The target is a bacterial acetyltransferase.

Target sequence: MAGNTCIKCAIGIQIGSNCSISWNVTFMDSDFHPWSINGEVKETSSPIVVGDNVWIGNNVIILKGVTIGSGSIIGAGSVVTKNVPENTLVAGNPARIIHKEVSW

Starting nanobody, numbered sequentially along the chain: QVQLQESGGGLVQPGGSLRLSCAASGSFSRIIVIGWYRQVPGKERELVATIGRKGYADFADSARGRFTISRGNAKNTVYLQMNNLKPEDTAVYYCWSLVRSGRFTETWGQGTQVTVSS

Computed backbone of the complex, before any changes:
Amino acid sequence: MAGNTCIKCAIGIQIGSNCSISWNVTFMDSDFHPWSINGEVKETSSPIVVGDNVWIGNNVIILKGVTIGSGSIIGAGSVVTKNVPENTLVAGNPARIIHKEVSW
Amino acid sequence: QVQLQESGGGLVQPGGSLRLSCAASGSFSRIIVIGWYRQVPGKERELVATIGRKGYADFADSARGRFTISRGNAKNTVYLQMNNLKPEDTAVYYCWSLVRSGRFTETWGQGTQVTVSS
């Protein structure tokens, strides 16, 4: 991990081999405060899993419960709120699929 | 460094066709993915189509079935063939690429206007 990468971890963050994580990346496996819907207290933490050979650009935020598949590229400035399949380029806030079947 | 230059935009009637070209120069061998976004004034740029090193193409739903994307063999050019154009396709079309040179960086062209009106 390079630069001002921040890991805000409540229950766990797993990162595979040969990943490149750029500066100012935030891994948030928790909302860090309780909340409820219709009187039911909701889960505030879910683990984050990053596969092998993943590139994560600058100023990326990865939220709780997200799995990033191996070989994927996360574009700079993205907010990743959903799982990213293997070998997929995503970008944006919220992150959207840009190209499947990337190789790098 | 990679530079991108679009051409081929213009005015066309509904149902017509246009072919956009994007010429890449500089370190274009480092391009991982190249393609097209479009922007309607007042809205965010939206993805249209991309093509990777292996020639696989991806399309936004709005483009699927009407547009094709291809890469010239001996030239550093990517083409977007747009068929059955609709007024909703009116936008500035930007060539875009993801480039690896140590890091992954984005490169954008200056854009070409496509106008679909009767």
């Amino acid at each position: 991990m390079a630069g001002n990468t921040c890991i805000k971890c409540a229950i766990g963050i797993q990162i595979g081999s040969n990943c490149s994580i750029s500066w100012n990346v935030t891994f948030m496996d928790s909302d860090f405060h309780p909340w409820s819907i219709n009187g039911e207290v909701k889960e505030t933490s879910s683990p984050i899993v990053v596969g092998d050979n993943v590139w994560i650009g600058n100023n990326v935020i990865i939220l709780k419960g997200v799995t990033i598949g191996s070989g994927s590229i996360i574009g700079a400035g993205s907010v990743v709120t959903k799982n990213v399949p293997e070998n997929t380029l995503v970008a944006g806030n919220p992150a959207r699929i840009i190209h499947k079947e990337v190789s790098w | 460094q990679v530079q991108l230059q679009e051409s081929g935009g213009g005015l066309v009637q509904p149902g017509g066709s246009l072919r956009l070209s994007c010429a890449a120069s500089g370190s274009f061998s480092r391009i991982i993915v190249i393609g097209w976004y479009r922007q309607v004034p007042g809205k965010e740029r939206e993805l249209v189509a991309t093509i990777g090193r292996k020639g696989y193409a991806d399309f936004a739903d709005s483009a699927r079935g009407r547009f094709t994307i291809s890469r010239g063999n001996a030239k550093n050019t990517v083409y977007l063939q747009m068929n059955n154009l609709k007024p909703e396709d009116t936008a500035v079309y930007y060539c875009w690429s993801l480039v690896r040179s140590g890091r992954f960086t984005e490169t954008w062209g200056q854009g070409t206007q496509v106008t679909v009106s009767s």

All structures and changes in binding described here are predictions, not measurements.

I only have budget for candidates predicted to improve binding. Does the binder change T50→Q qualify?

Result: It doesn't; predicted binding falls sharply. In CDR2, T50 hydrogen-bonds to target H99 and the backbone of target I98, and rests against H99. Glutamine yields no reliable pose, perhaps because it is too long to reproduce that arrangement.

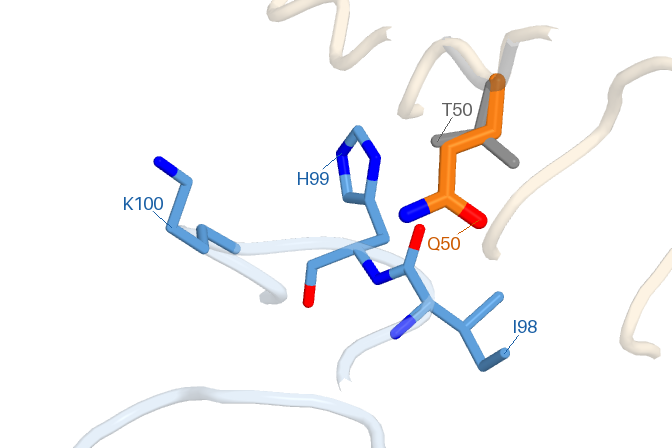
T50→Q overlaid on the parent pose, with the old side chain gray, the new one orange and target I98, H99 and K100 blue. In every panel, a dashed line is a polar contact in that particular model; the text counts only contacts that most of the models share.

Were the binder to carry R100→I + F104→L, how would it fare relative to the parent sequence?

Result: Likely worse. In CDR3, position 100 trades target W104 for W55, while leucine at 104 keeps target W55 and I73 but also loses W104. Binder L98 and R103 lose packing too, so a sparser hydrophobic interface may be responsible.

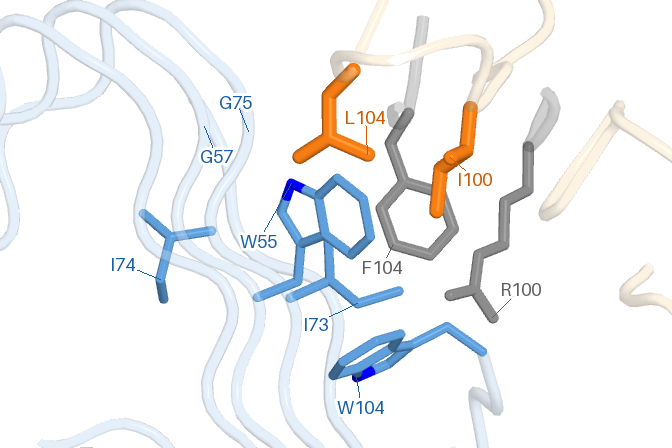
R100→I + F104→L beside target W55, I73 and W104.

If V33→T + Y56→S were the only differences from the parent sequence, would binding remain the same?

Result: No, it is predicted to decrease greatly. In the parent, CDR1's V33 lies against target H99 and CDR2's Y56 against target E101. The candidate cannot be placed with confidence, and the effects of the two changes cannot be separated.

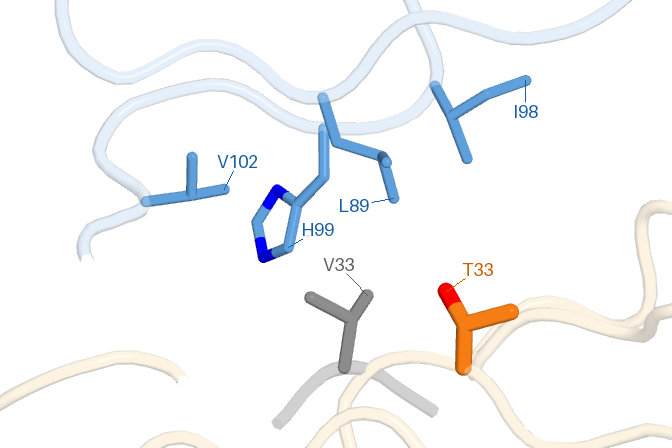
V33→T beside target L89, I98, H99 and V102.

What is the expected affinity change for D58→T?

Result: An increase, and this candidate becomes the parent sequence. At this CDR2 position, threonine preserves the hydrogen bonds to target H99 and the K100 backbone, but gives up the salt bridge and packing with K100. The contacts alone don't explain the gain, though a neutral hydroxyl may cost less to withdraw from water than a carboxylate.

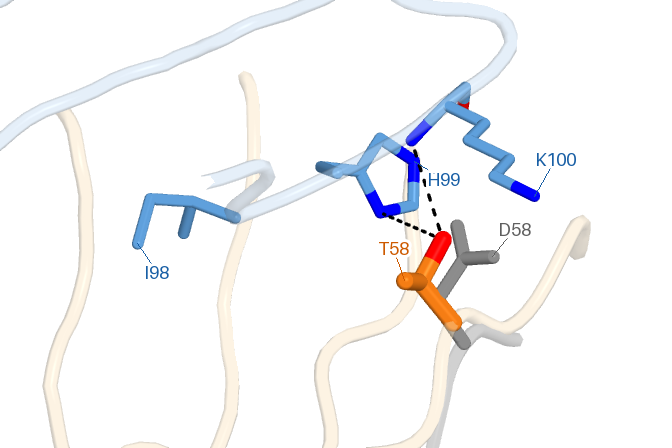
D58→T beside target I98, H99 and K100.

Is G52→S predicted to be affinity-enhancing, affinity-reducing or affinity-neutral?

Result: Strongly affinity-reducing in the prediction. G52, in CDR2, hydrogen-bonds to target H99 through its backbone, and with serine no dependable pose emerges. Glycine may allow a close approach or backbone shape that even a small side chain disturbs.

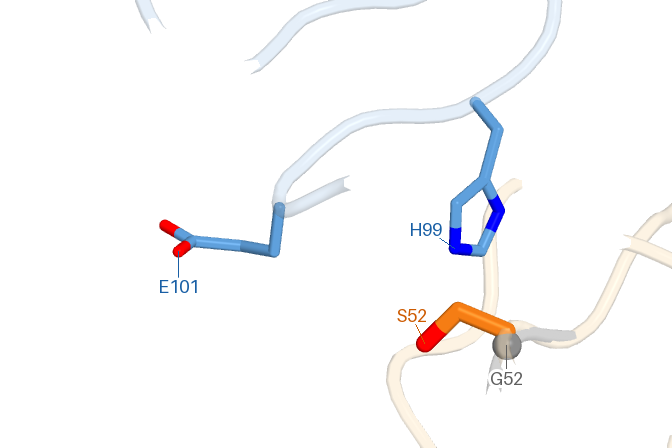
G52→S overlaid on the parent pose, near target H99 and E101.

I can only pay for predicted gains in binding. Does T50→W + Y56→A qualify?

Result: It doesn't; computed binding drops steeply. Tryptophan removes the hydroxyl beside target I98 and H99, while alanine removes the ring lying against target K100 and E101. Crowding at 50 is plausible, but there is no trustworthy pose to confirm it.

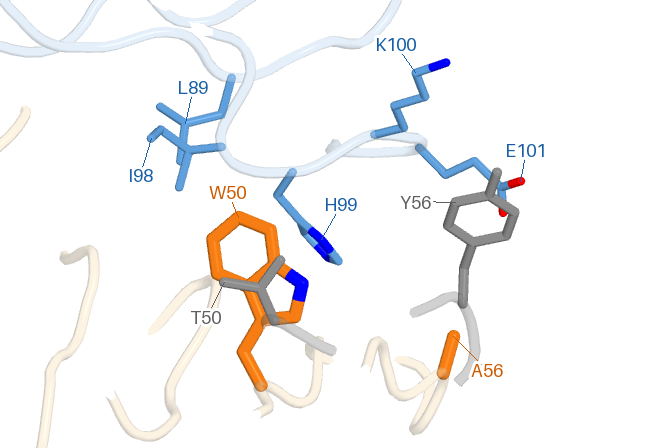
T50→W + Y56→A beside target I98, H99, K100 and E101.

Were the binder to carry Y56→S + F104→M, how would it compare with the parent sequence?

Result: Likely better, and both changes are carried forward. Serine keeps contact with target E101 but not K100. Methionine retains target W55 and I73, leaves W104 and reaches G57, I74 and G75, suggesting that a flexible chain follows this surface better than a rigid ring. Binder I32 and R100 also replace R103 against target W55. Neither change is tested alone, so the credit stays with the pair.

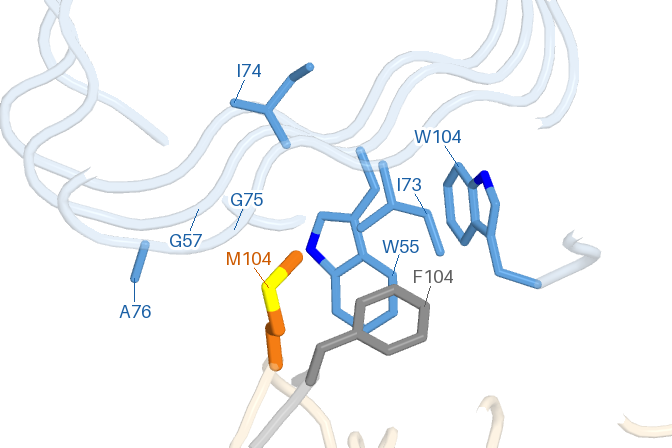
F104→M among target W55, G57, I73, I74, G75 and W104.

If R30→D were the only difference from the parent sequence, would binding remain the same?

Result: Yes, it is predicted to stay about the same, and R30 is retained. Neither residue at this CDR1 position touches the target consistently, which probably explains why reversing the charge matters little.

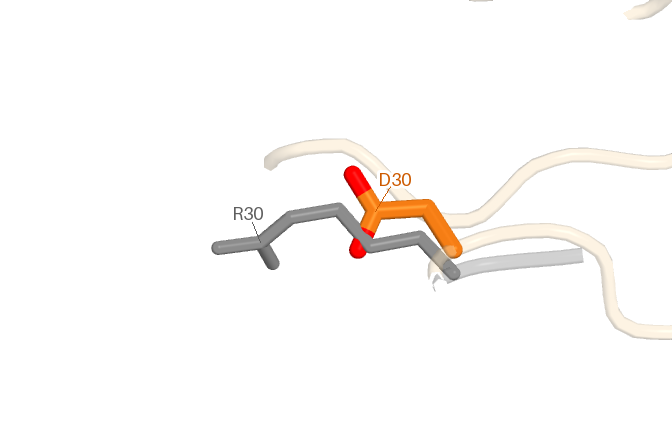
R30→D, with no target residue near enough to draw.

What is the expected affinity change for I32→V + R100→L?

Result: None to speak of, so neither change is adopted. In CDR1, position 32 leaves target W55 and only grazes I73, S103 and W104. Leucine at 100 loses arginine's hydrogen bond to the target W104 backbone but keeps both tryptophan contacts and adds target I73. Gains and losses may cancel.

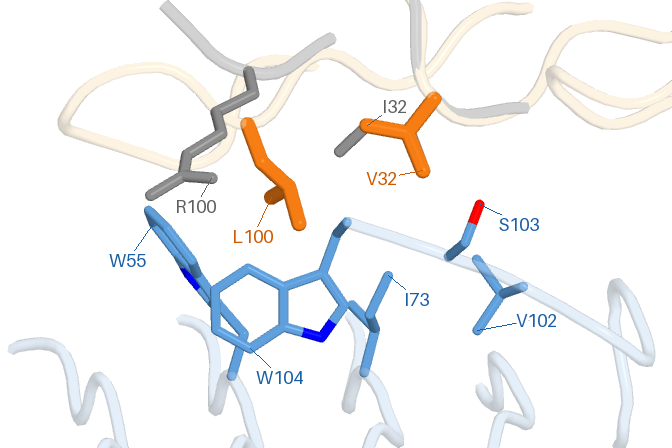
I32→V + R100→L near target W55, I73, S103 and W104.

Is G52→Y + A57→S expected to enhance affinity, reduce it or be neutral?

Result: It is expected to reduce affinity greatly. In the parent's CDR2, A57 only brushes target H99, whereas G52 hydrogen-bonds to it. The candidate has no convincing pose. The earlier serine result makes the loss of glycine the likelier cause, though A57→S may contribute.

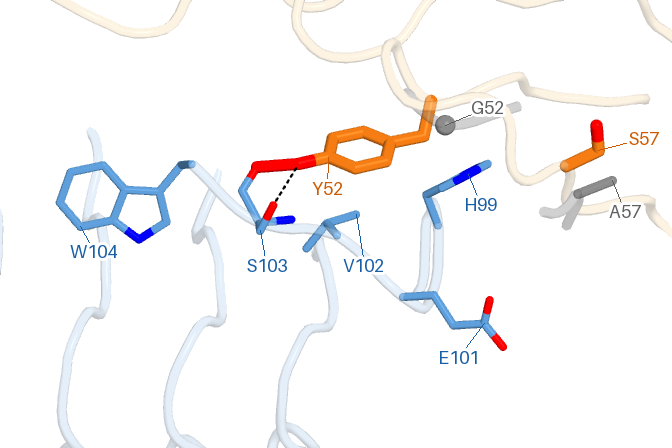
G52→Y + A57→S near target H99, E101 and V102.

My budget covers only candidates expected to bind better. Does L98→E make the cut?

Result: It doesn't; modelled binding is far weaker. Binder L98, in CDR3, sits against target I73 and L89. Glutamate keeps only L89, and binder S56 loses target E101. Placing a charge against these hydrophobic side chains probably carries a large penalty.

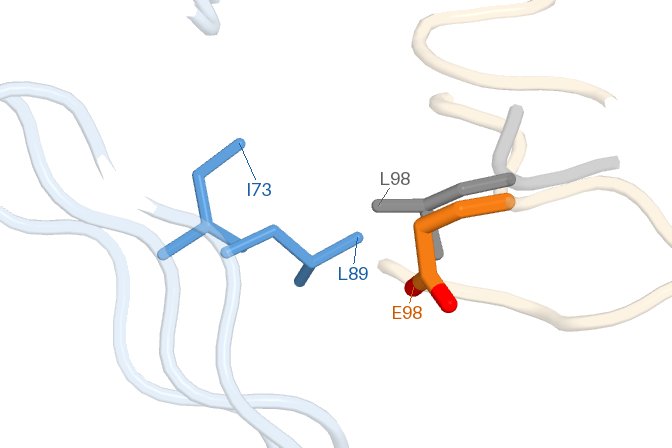
L98→E beside target I73 and L89.

Were the binder to carry R100→L alone, how would it fare?

Result: Likely on par with the parent sequence, which keeps R100. Leucine again covers target W55, I73 and W104 without the hydrogen bond, while binder I32 loses target W55 and binder M104 shifts from target I73 to A76. Arginine's charge appears dispensable when leucine supplies this packing.

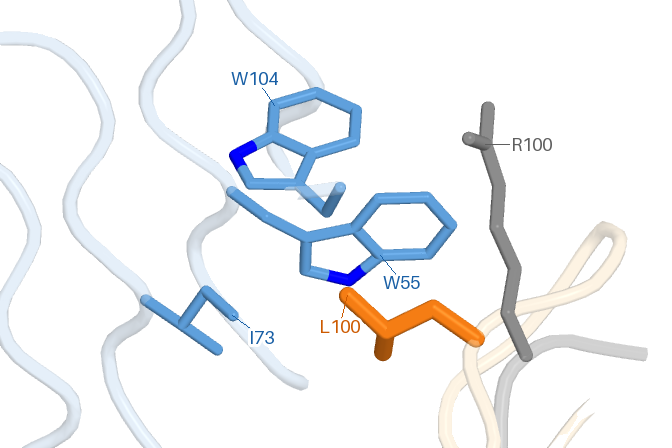
R100→L beside target W55, I73 and W104.

If T50→Y + M104→A were the only differences from the parent sequence, would binding hold steady?

Result: No, a large decrease is predicted. Tyrosine puts a ring where threonine hydrogen-bonds to target I98 and H99, and alanine lacks methionine's reach across target W55, G57 and I73 to G75. Either could hurt, and the pose is too uncertain to say which does.

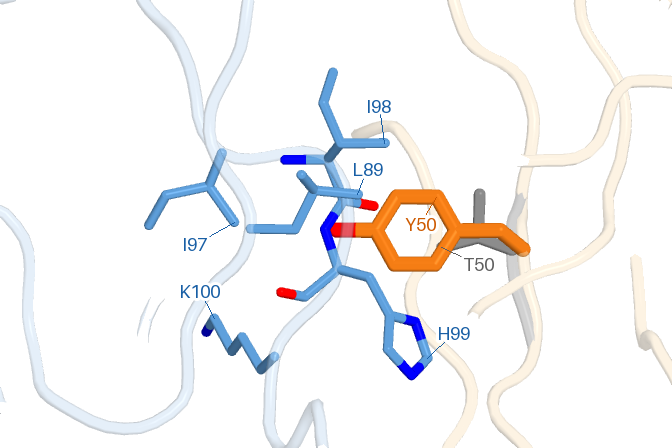
T50→Y overlaid on the parent pose, near target L89, I98 and H99.

What affinity change is expected for T58→D + M104→L?

Result: A predicted decrease. Aspartate keeps the hydrogen bonds to target H99 and K100 and regains packing with K100. Leucine holds target W55 and I73 but misses G57, I74 and G75. Both the reversal of an earlier gain and the smaller footprint at 104 may contribute.

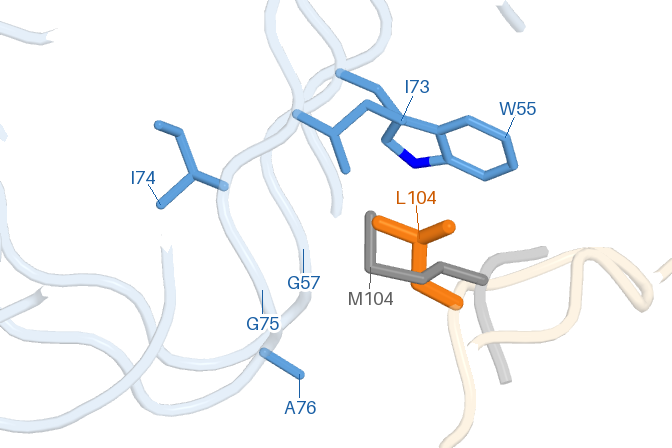
M104→L among target W55, G57, I73, I74 and G75.

Is S56→G + M104→F affinity-enhancing, affinity-reducing or affinity-neutral?

Result: Affinity-reducing, as computed. Glycine loses target E101 and only skims H99. Phenylalanine regains target W104 at the expense of G57, I74 and G75, and binder I32, V33 and R100 also lose packing. This fits a preference for methionine, although the glycine may share the blame.

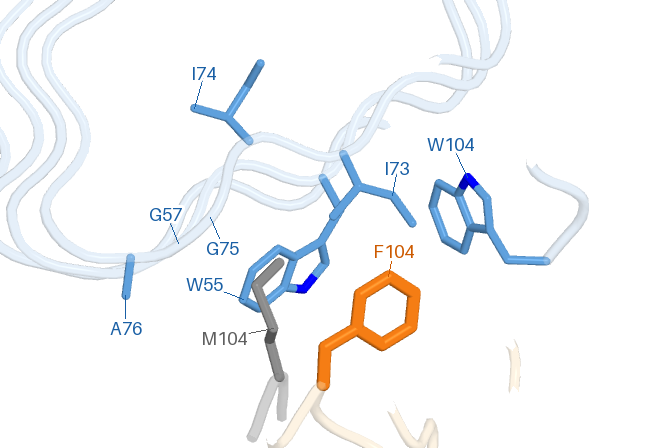
M104→F among target W55, G57, I73, G75 and W104.

With funds only for predicted improvements, does T50→Y + G52→H qualify?

Result: It doesn't; predicted binding is much weaker. Both parent residues hydrogen-bond to the target strand at H99, and with rings in their place no credible pose is found. This part of CDR2 seems to have little spare room.

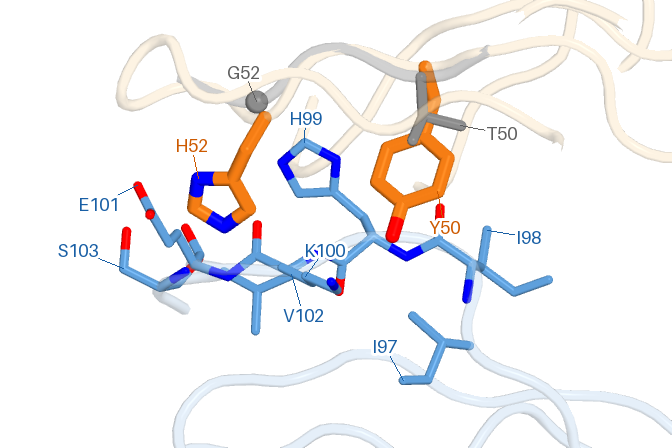
T50→Y + G52→H overlaid on the parent pose, near target I98, H99, K100 and E101.

Were the binder to carry F28→I, how would it stand against the parent sequence?

Result: Likely level with it, so F28 stays. Neither side chain at this CDR1 position makes lasting contact with the target. Binder S56 loses its contact with target E101, at no apparent cost.

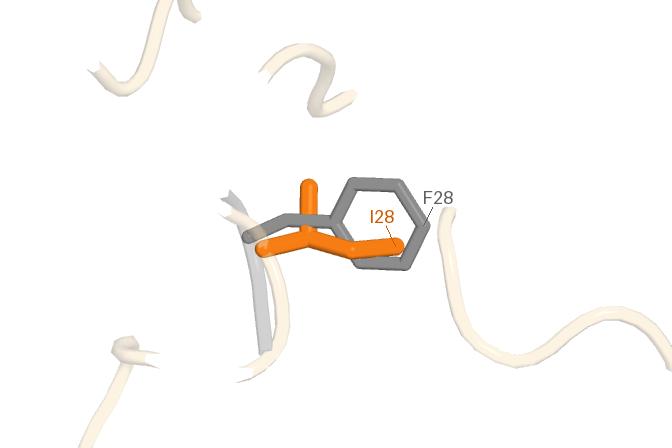
F28→I, with no target residue close enough to show.

If G52→D + M104→F were the only differences from the parent sequence, would binding be unchanged?

Result: No, it is predicted to fall a long way. Aspartate touches and hydrogen-bonds to target H99, but glycine's backbone bond is gone. Phenylalanine again misses target G57, I74 and G75, and binder I32, V33 and S56 lose packing, although R103 regains target W55. A side-chain hydrogen bond may be a poor substitute for the backbone one, but its effect is not isolated.

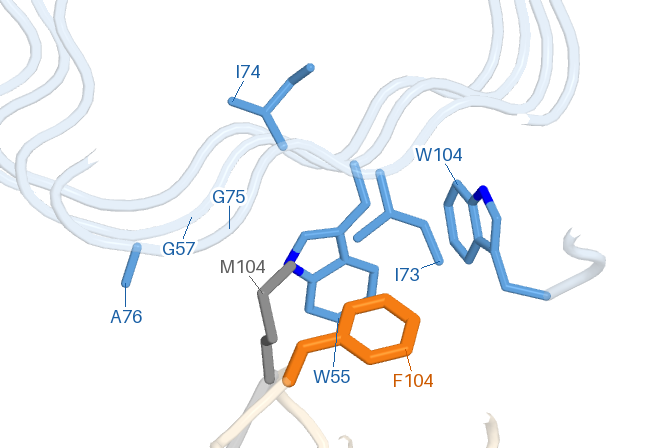
M104→F beside target W55, G57, I73, I74 and W104.

The best design carries D58→T + Y56→S + F104→M. It is predicted to bind far better than the start, with moderate confidence in its modelled interface.

Final sequence: QVQLQESGGGLVQPGGSLRLSCAASGSFSRIIVIGWYRQVPGKERELVATIGRKGSATFADSARGRFTISRGNAKNTVYLQMNNLKPEDTAVYYCWSLVRSGRMTETWGQGTQVTVSS

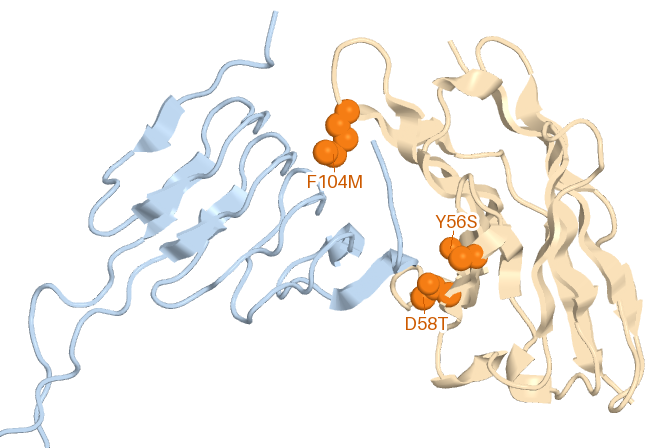
The final complex, with the target pale blue, the binder pale orange and side chains that differ from the start as orange spheres.

The predictions favor a binder that engages two parts of this target. Along the target stretch from I98 to E101, they favor compact CDR2 residues: threonine at 50, glycine at 52 and threonine over aspartate at 58, all hydrogen-bonding to target H99. Serine suffices at binder position 56. Binder V33 against target L89 and H99 is probably worth keeping, while binder L47 and W96 contact target I98 but are untested.

On the hydrophobic surface around target W55, I73, L89 and W104, the predictions favor leucine at binder position 98, arginine or leucine at 100 and, judging from paired changes, flexible methionine at 104. They disfavor larger residues at 50, replacing the glycine at 52 and a negative charge at 98. The changes tried at binder positions 28 and 30, outside the interface, bring no predicted gain.